The target was a legume protein containing a plant-type leucine-rich repeat N-terminal domain. Its binding site was a largely helical surface that mixed hydrophobic and charged side chains and was bordered by a loop.

Target sequence: MRLLFFYVFFVGLKPSLATNILGNETDVIALLRFKESISNDPYGVLSSWNASSHFCNWHGITCSIKHQRVQQLSLQQCQLHGTISPYIGNLSFLRTLNLASNSFYGEIPGR

The starting binder was a nanobody, numbered here sequentially along its chain: DVQLVESGGGLVQPGGSLRLSCAASESISSWLIVAWYRQGPGEQRELVAVIYGDGGTLYADSVKGRFTISRDNAKNMVYLLMSNLRPEDTAVYYCNRFSRSPWGQGTQVTVSS

Co-folded model of the target and the binder:
């Protein structure tokens, strides 16, 4: 259960748009930093993580419908090699993280 | 809406250098991410370089070691220093706060032998 209950009460959507802009930047940075920590992606699953589409359309990413914030990051069984970036902790709306059956090494970031 | 105006493009020989500039209509000091993109003839727009609010950078593999992104928060400017230019770098270059509408008009870079 993470931070889902903050709505700016002033004008439900318009201050939320300003908040979504900042949250979009925080989320995309966390995902890009995560991708940077991957040393090998043999199935090319992270190739969709590029600027040609919004991060909510990236492979393995599911966003909340209302806030367009990352709720799920699921990349199980992708044979990814590398470390898990601590920036994943900045995905403040994240409810599900599934990186099972990969070849990550090093320390698992604090949540 | 924020307006971003790209400039500094031109015709250059292979091996040459250009510095692109991006002027923002508002303060960029609070921006956590801003990037340069390019779009070649008949191609999709692709990410070229990113600079984060903490000063960290990310480059496309095709430009690593040749391009340098920087920002000047006091002047509300973002820059792309391009060196050792190749014909395949020919494109319209855009800056953006990360794939957000509206896009600027871009600045044309043409590398021709």
């Amino acid at each position: 259960m993470r931070l889902l209950f903050f709505y700016v009460f002033f004008v439900g959507l318009k201050p939320s748009l300003a908040t979504n802009i900042l949250g979009n930047e925080t989320d995309v940075i966390a995902l890009l930093r995560f991708k940077e920590s991957i040393s090998n992606d043999p199935y090319g699953v992270l190739s969709s993580w590029n600027a040609s589409s919004h991060f909510c359309n990236w492979h393995g990413i599911t966003c909340s419908i209302k806030h367009q914030r990352v709720q799920q990051l699921s990349l199980q069984q992708c044979q990814l090699h590398g470390t898990i970036s601590p920036y994943i902790g900045n995905l403040s709306f994240l409810r599900t993280l599934n990186l099972a059956s990969n070849s990550f090494y090093g320390e698992i970031p604090g949540r | 809406d924020v307006q971003l105006v790209e400039s500094g493009g031109g015709l250059v020989q292979p091996g040459g250098s250009l510095r692109l500039s991006c002027a923002a209509s508002e303060s960029i000091s609070s921006w956590l991410i801003v990037a340069w993109y390019r779009q070649g003839p008949g191609e999709q727009r692709e990410l070229v370089a990113v600079i984060y609010g903490d000063g960290g950078t990310l480059y496309a593999d095709s430009v690593k070691g040749r391009f340098t992104i920087s920002r000047d928060n006091a002047k509300n400017m973002v820059y792309l220093l391009m060196s050792n230019l190749r014909p395949e770098d020919t494109a319209v270059y855009y800056c953006n706060r990360f794939s957000r509408s509206p896009w600027g008009q871009g600045t044309q870079v043409t590398v021709s032998s």

In the starting complex, binder I33, Y52, L58 and F98 covered the hydrophobic patch of target V28, I29 and L32. At its edges, binder R97 formed a salt bridge with target E25, and binder D54 with target R33. All structures and outcomes here were computed rather than measured, and real binding may differ. Each mutant was built on and compared with the best design so far, called the template.

## Mutant 1: I33->V

The CDR1 replacement I33->V ranked lower than the starting design. The isoleucine had rested against target E25 and I29, whereas the valine mutant could not be placed reliably. Being one carbon shorter, valine may have fallen short of the helix.

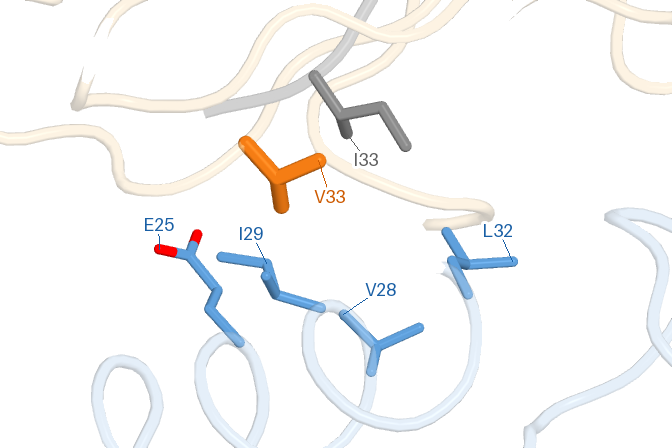
The I33->V site, with the old side chain in gray, the new one in orange, and target E25, V28, I29 and L32 in blue. Here and below, any dashes link polar atoms that lie close in one sampled model; the text follows the consensus of the predictions, so the two can differ.

## Mutant 2: F98->W/S99->Q

F98->W/S99->Q, in CDR3, was predicted to bind more tightly and became the template. W98 lay on target V28 and L32, as the phenylalanine had. Q99 kept the hydrogen bond to the backbone of target A51 and also packed against that residue, which binder L47 no longer did. The larger side chains plausibly buried more surface, though neither could be credited alone.

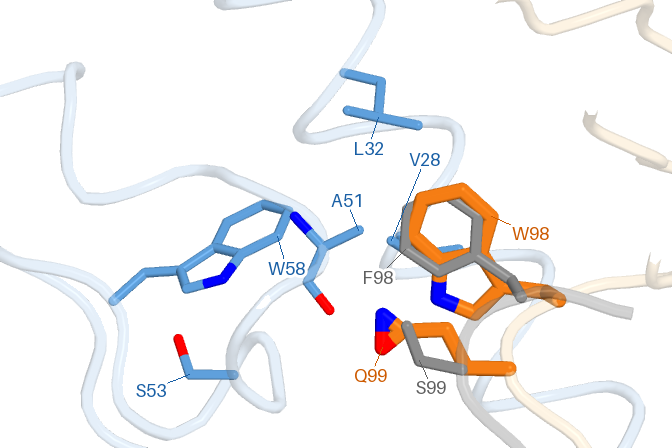
F98->W/S99->Q with target V28, L32, A51 and W58.

## Mutant 3: L32->M/Y52->D

With L32->M/Y52->D, predicted affinity was far lower. Binder L32 had touched target I29, and Y52 of CDR2 had lain across target I29 and R33; the mutant yielded no trustworthy complex. Putting a small charged group on a hydrophobic patch was the likelier fault, but the methionine may have contributed.

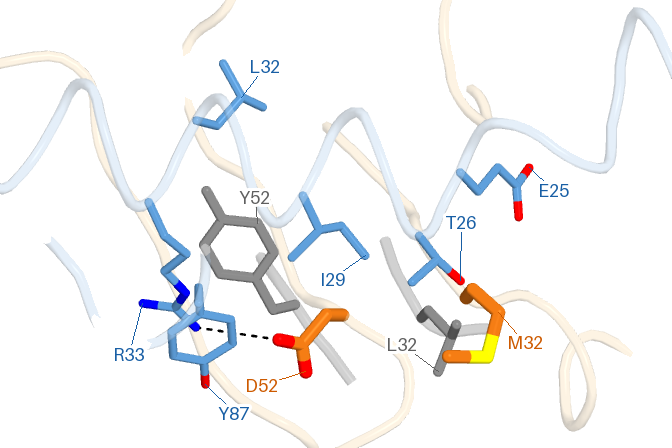
L32->M/Y52->D with target E25, I29, L32 and R33.

## Mutant 4: R100->V

R100->V left the ranking essentially unchanged, and the template was kept. In CDR3, the arginine had touched target I21 and formed a salt bridge with E25. Valine retained only the I21 contact, while binder W98 reached target A51. The salt bridge thus seemed dispensable, or its loss was offset by packing.

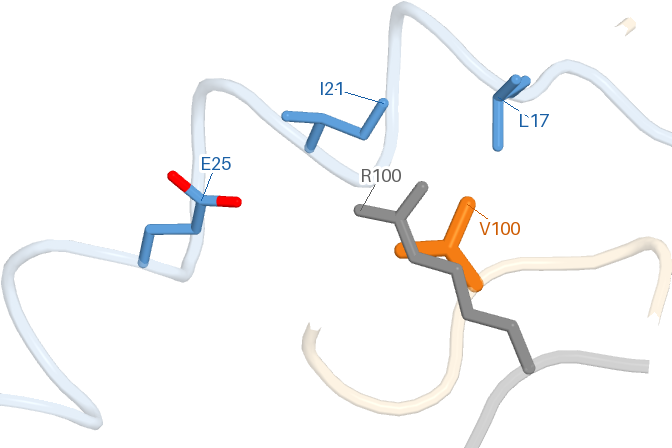
R100->V with target L17, I21 and E25.

## Mutant 5: Y52->L/T57->L

The CDR2 pair Y52->L/T57->L was predicted to diminish binding. L52 still met target I29 and R33, and position 57 only grazed target E36 before and after. A flat ring may have covered this surface better than a branched chain, although the similar contacts left the cause uncertain.

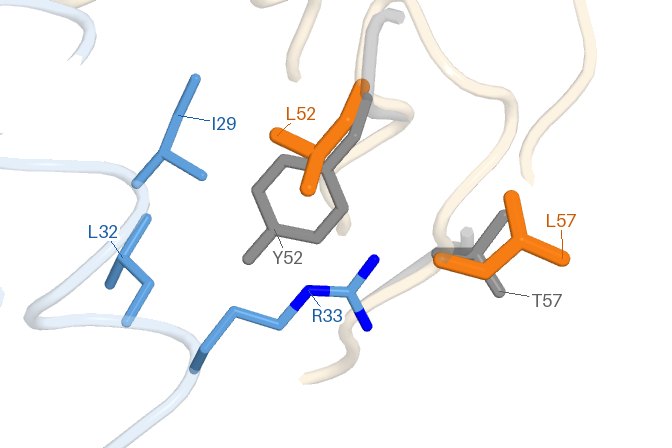
Y52->L/T57->L with target I29, L32 and R33.

## Mutant 6: R97->T

R97->T ranked far lower. The CDR3 arginine had both lain against target E25 and paired with its charge, and without it no dependable binding mode emerged. Threonine offered neither the reach nor the charge, and it may also have altered the shape of the loop.

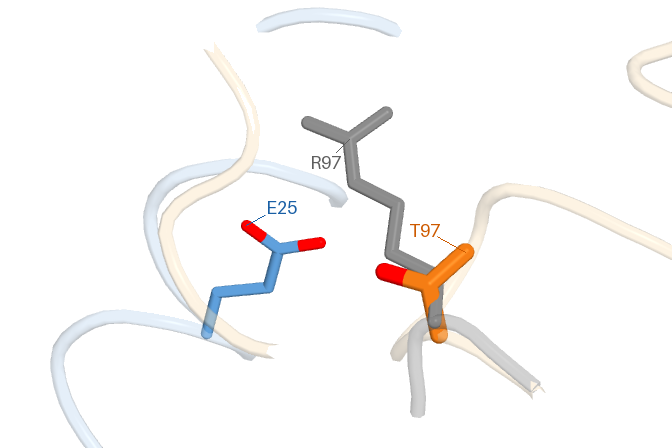
R97->T, laid onto the template's pose, with target E25.

## Mutant 7: D54->G/T57->I

D54->G/T57->I was predicted to bind far more weakly, and its position on the target was uncertain. D54 had tied CDR2 to the target through a salt bridge with R33 and a hydrogen bond to Y87. Since binder T57 had scarcely reached target E36, the missing carboxylate was the more plausible cause.

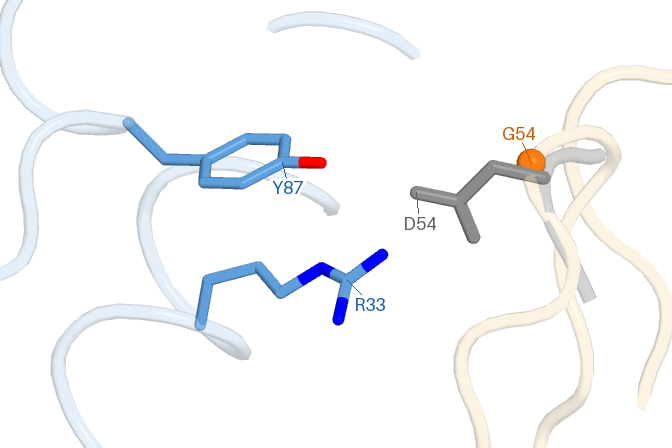
D54->G, laid onto the template's pose, with target R33 and Y87.

## Mutant 8: G56->N/R97->K

Predicted affinity was lower for G56->N/R97->K. Lysine preserved the salt bridge to target E25 but not the arginine's packing there, and binder R100 lost touch with target I21. Position 56 stayed at the fringe of target R33. Charge alone may have been insufficient at 97, or CDR2 may have preferred a flexible glycine.

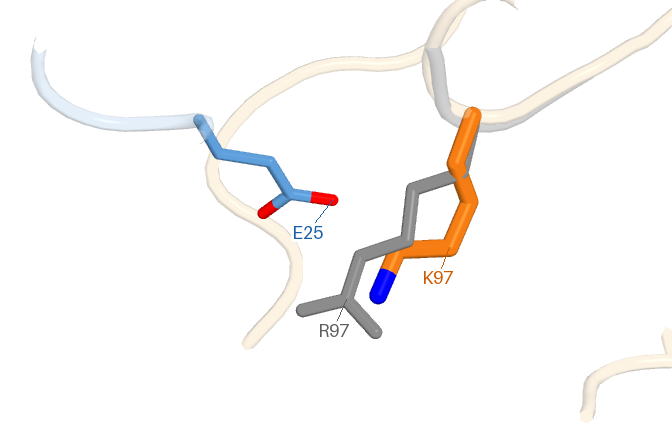
R97->K with target E25, the template laid onto the mutant's pose.

## Mutant 9: I33->L/R100->G

I33->L/R100->G ranked below the template. L33 held on to target I29 but not E25, and G100 gave up the arginine's contacts with target I21 and E25. Binder L32 gained contacts with target L22 and E25, evidently without compensating. As valine had been tolerated at 100, glycine may have removed useful packing or loosened CDR3.

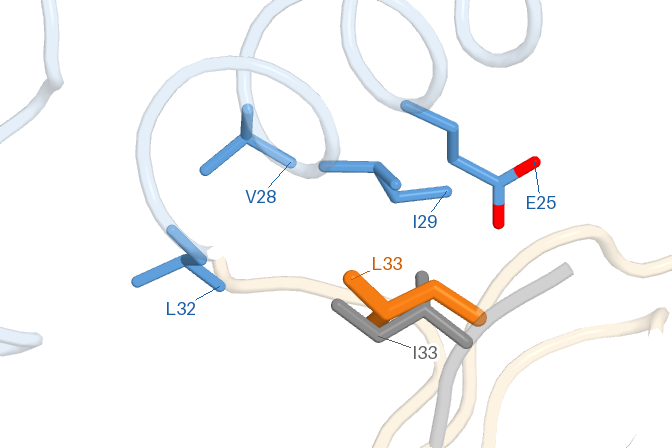
I33->L with target E25, V28, I29 and L32.

## Mutant 10: L32->F

L32->F in CDR1 was predicted to weaken binding. Leucine had sat against target I29, whereas phenylalanine only brushed I29 and E25, and binder R100 parted from target I21. The rigid ring apparently fitted this spot poorly despite its larger hydrophobic surface.

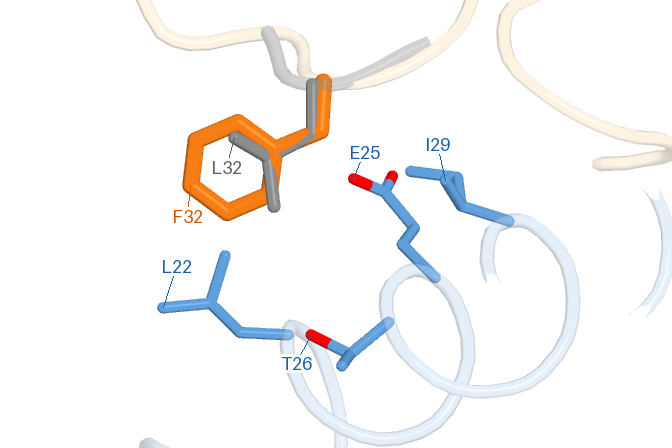
Binder L32->F with target L22, E25, T26 and I29.

## Mutant 11: L32->R/Y52->H

The mutant L32->R/Y52->H ranked lower. R32 kept the contact with target I29 and formed a salt bridge to E25, while H52 stayed on target R33 but exchanged I29 for L32. The whole binder shifted, and its R97 lost hold of target E25. The smaller, more polar histidine may have seated CDR2 less well, though either replacement could have driven the shift.

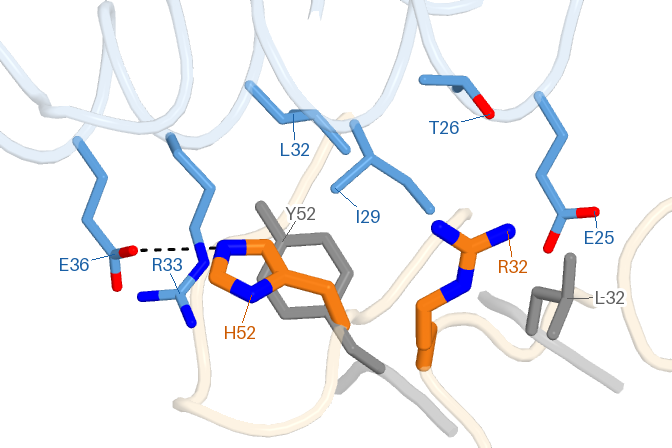
L32->R/Y52->H with target E25, I29, L32 and R33.

## Mutant 12: I33->L/Y52->F

I33->L/Y52->F was predicted to boost binding, and both replacements were carried forward. F52 added target L32 to the tyrosine's contacts with I29 and R33, while L33 again kept I29 and released E25. Binder W98 also spread onto target A51 and W58. Dropping the hydroxyl may have let the ring settle into the hydrophobic patch, although its share was not isolated. The presence of L33 here suggested that glycine had been the liability in mutant 9.

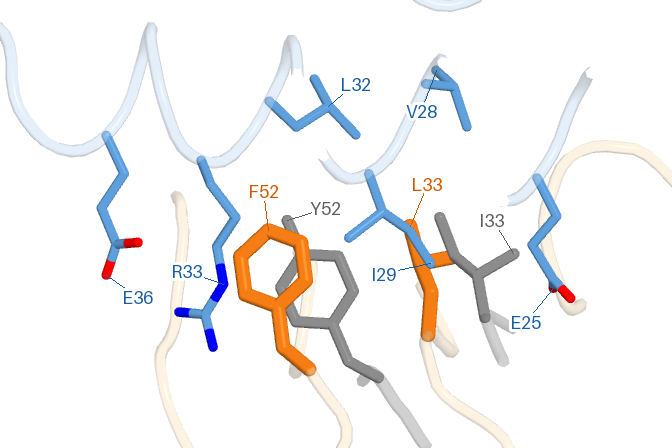
I33->L/Y52->F with target E25, I29, L32 and R33.

## Mutant 13: G56->H/T57->Y

Against the new template, G56->H/T57->Y had lower predicted affinity. H56 packed against and hydrogen-bonded to target R33, which glycine had hardly reached, and Y57 remained as marginal to target E36 as threonine had been. These contacts did not explain the loss; strain in the CDR2 turn was one possibility.

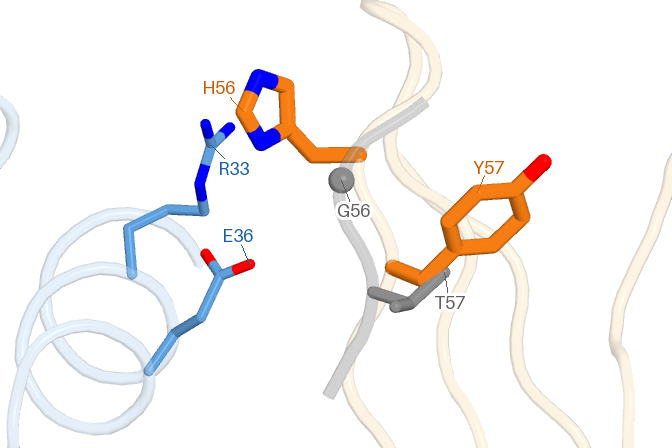
G56->H/T57->Y with target R33 and E36.

## Mutant 14: L58->V

L58->V was predicted to bind more weakly. The CDR2 leucine had spanned target L32 and E36, but valine reached only E36, and binder W98 lost target A51. The shorter side chain probably left part of the hydrophobic patch uncovered.

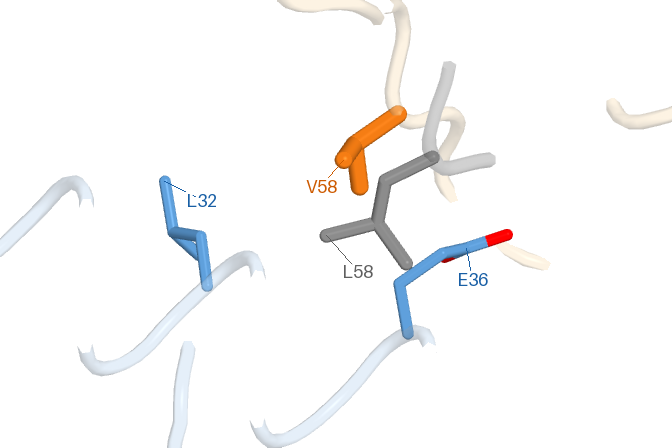
L58->V with target L32 and E36.

## Mutant 15: L32->T

L32->T ranked about level with the template and was not adopted. Threonine merely skimmed target E25 and I29, where leucine had packed against I29, and the salt bridge from binder R97 to target E25 disappeared. Neither lost interaction appeared essential in this setting.

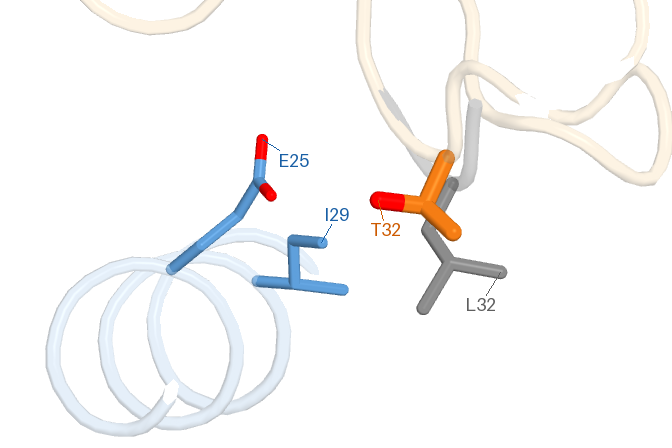
Binder L32->T with target E25 and I29.

## Mutant 16: D54->M/R100->G

Predicted affinity fell sharply with D54->M/R100->G, and no reliable complex was obtained. The replacements removed the salt bridges from binder D54 to target R33 and from binder R100 to target E25. The result echoed the earlier loss of D54, although glycine at 100 was also suspect.

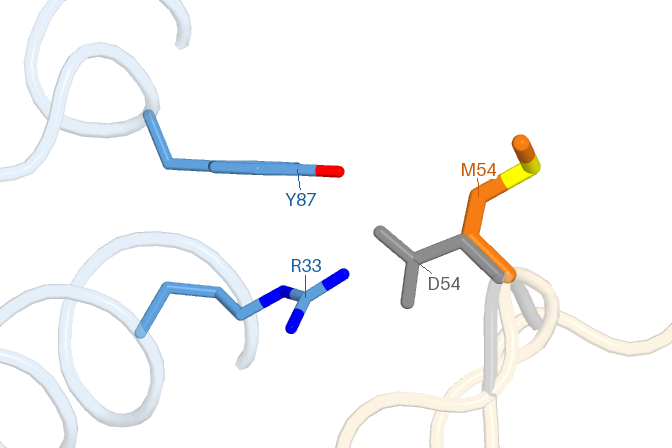
D54->M, laid onto the template's pose, with target R33 and Y87.

## Mutant 17: G56->R/R97->Y

G56->R/R97->Y ranked far below the template and could not be positioned with confidence. Tyrosine could not reproduce the salt bridge from R97 to target E25. Arginine at 56, where glycine had only skirted target R33 and E36, may also have been repelled by R33. The two effects could not be separated.

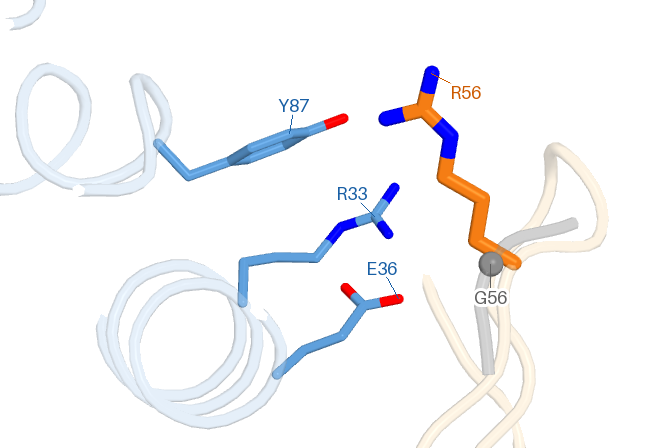
G56->R, laid onto the template's pose, with target R33, E36 and Y87.

## Mutant 18: L32->R

On its own, L32->R was predicted to bind more tightly and became the template. Arginine preserved the leucine's packing on target I29 and added a hydrogen bond to T26, although binder R97 lost its salt bridge to target E25. A long aliphatic stem with a polar tip seemed to suit this edge of the patch. The lower rank of mutant 11 therefore probably reflected H52 or the different template.

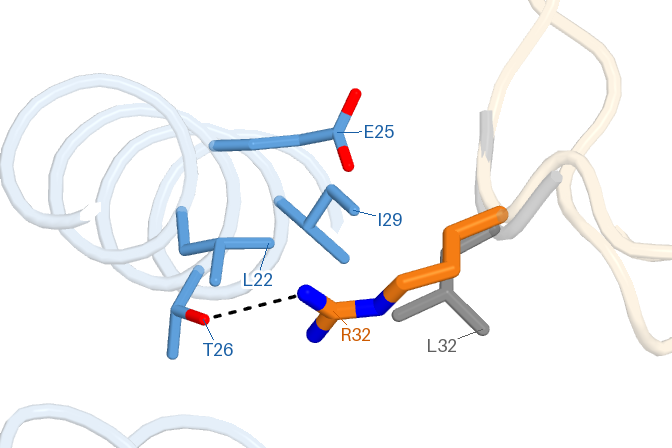
Binder L32->R with target L22, E25, T26 and I29.

## The resulting design

Mutant 18 was the best design overall. It carried L32->R/I33->L/Y52->F/F98->W/S99->Q and ranked far higher than the start, with an interface predicted at moderate confidence.

Final sequence: DVQLVESGGGLVQPGGSLRLSCAASESISSWRLVAWYRQGPGEQRELVAVIFGDGGTLYADSVKGRFTISRDNAKNMVYLLMSNLRPEDTAVYYCNRWQRSPWGQGTQVTVSS

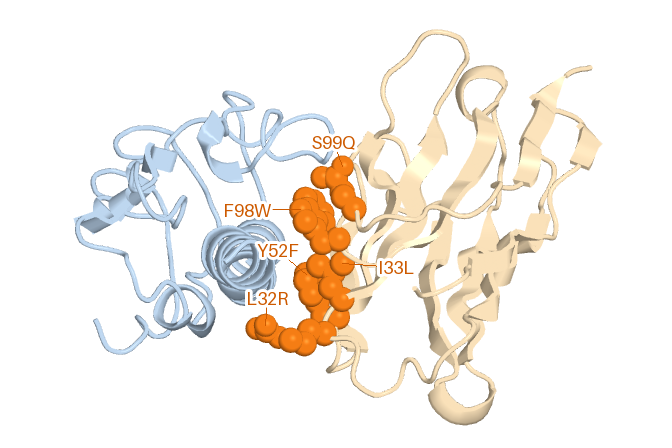
The final complex, with the target in pale blue, the binder in pale orange and the side chains changed from the start as orange spheres.

## What the target favored

The predictions favored hydrophobic cover over target V28, I29 and L32, supplied by aromatic rings at binder positions 52 and 98 and leucines at 33 and 58. Polar groups lined the rim: binder D54 met target R33 and Y87, binder R32 reached target T26, and binder Q99 bonded to the backbone of target A51. Arginine was preferred at binder position 97, although its salt bridge did not persist and so could not be the whole explanation. Binder R100 paired with target E25, but valine had served about equally well.

The binder changes to avoid were shortening 33 or 58 to valine, placing phenylalanine at 32, and replacing R97. On the less direct evidence of paired replacements, the predictions also disfavored losing D54 or G56, putting aspartate, histidine or leucine at 52, enlarging T57, and using glycine at 100.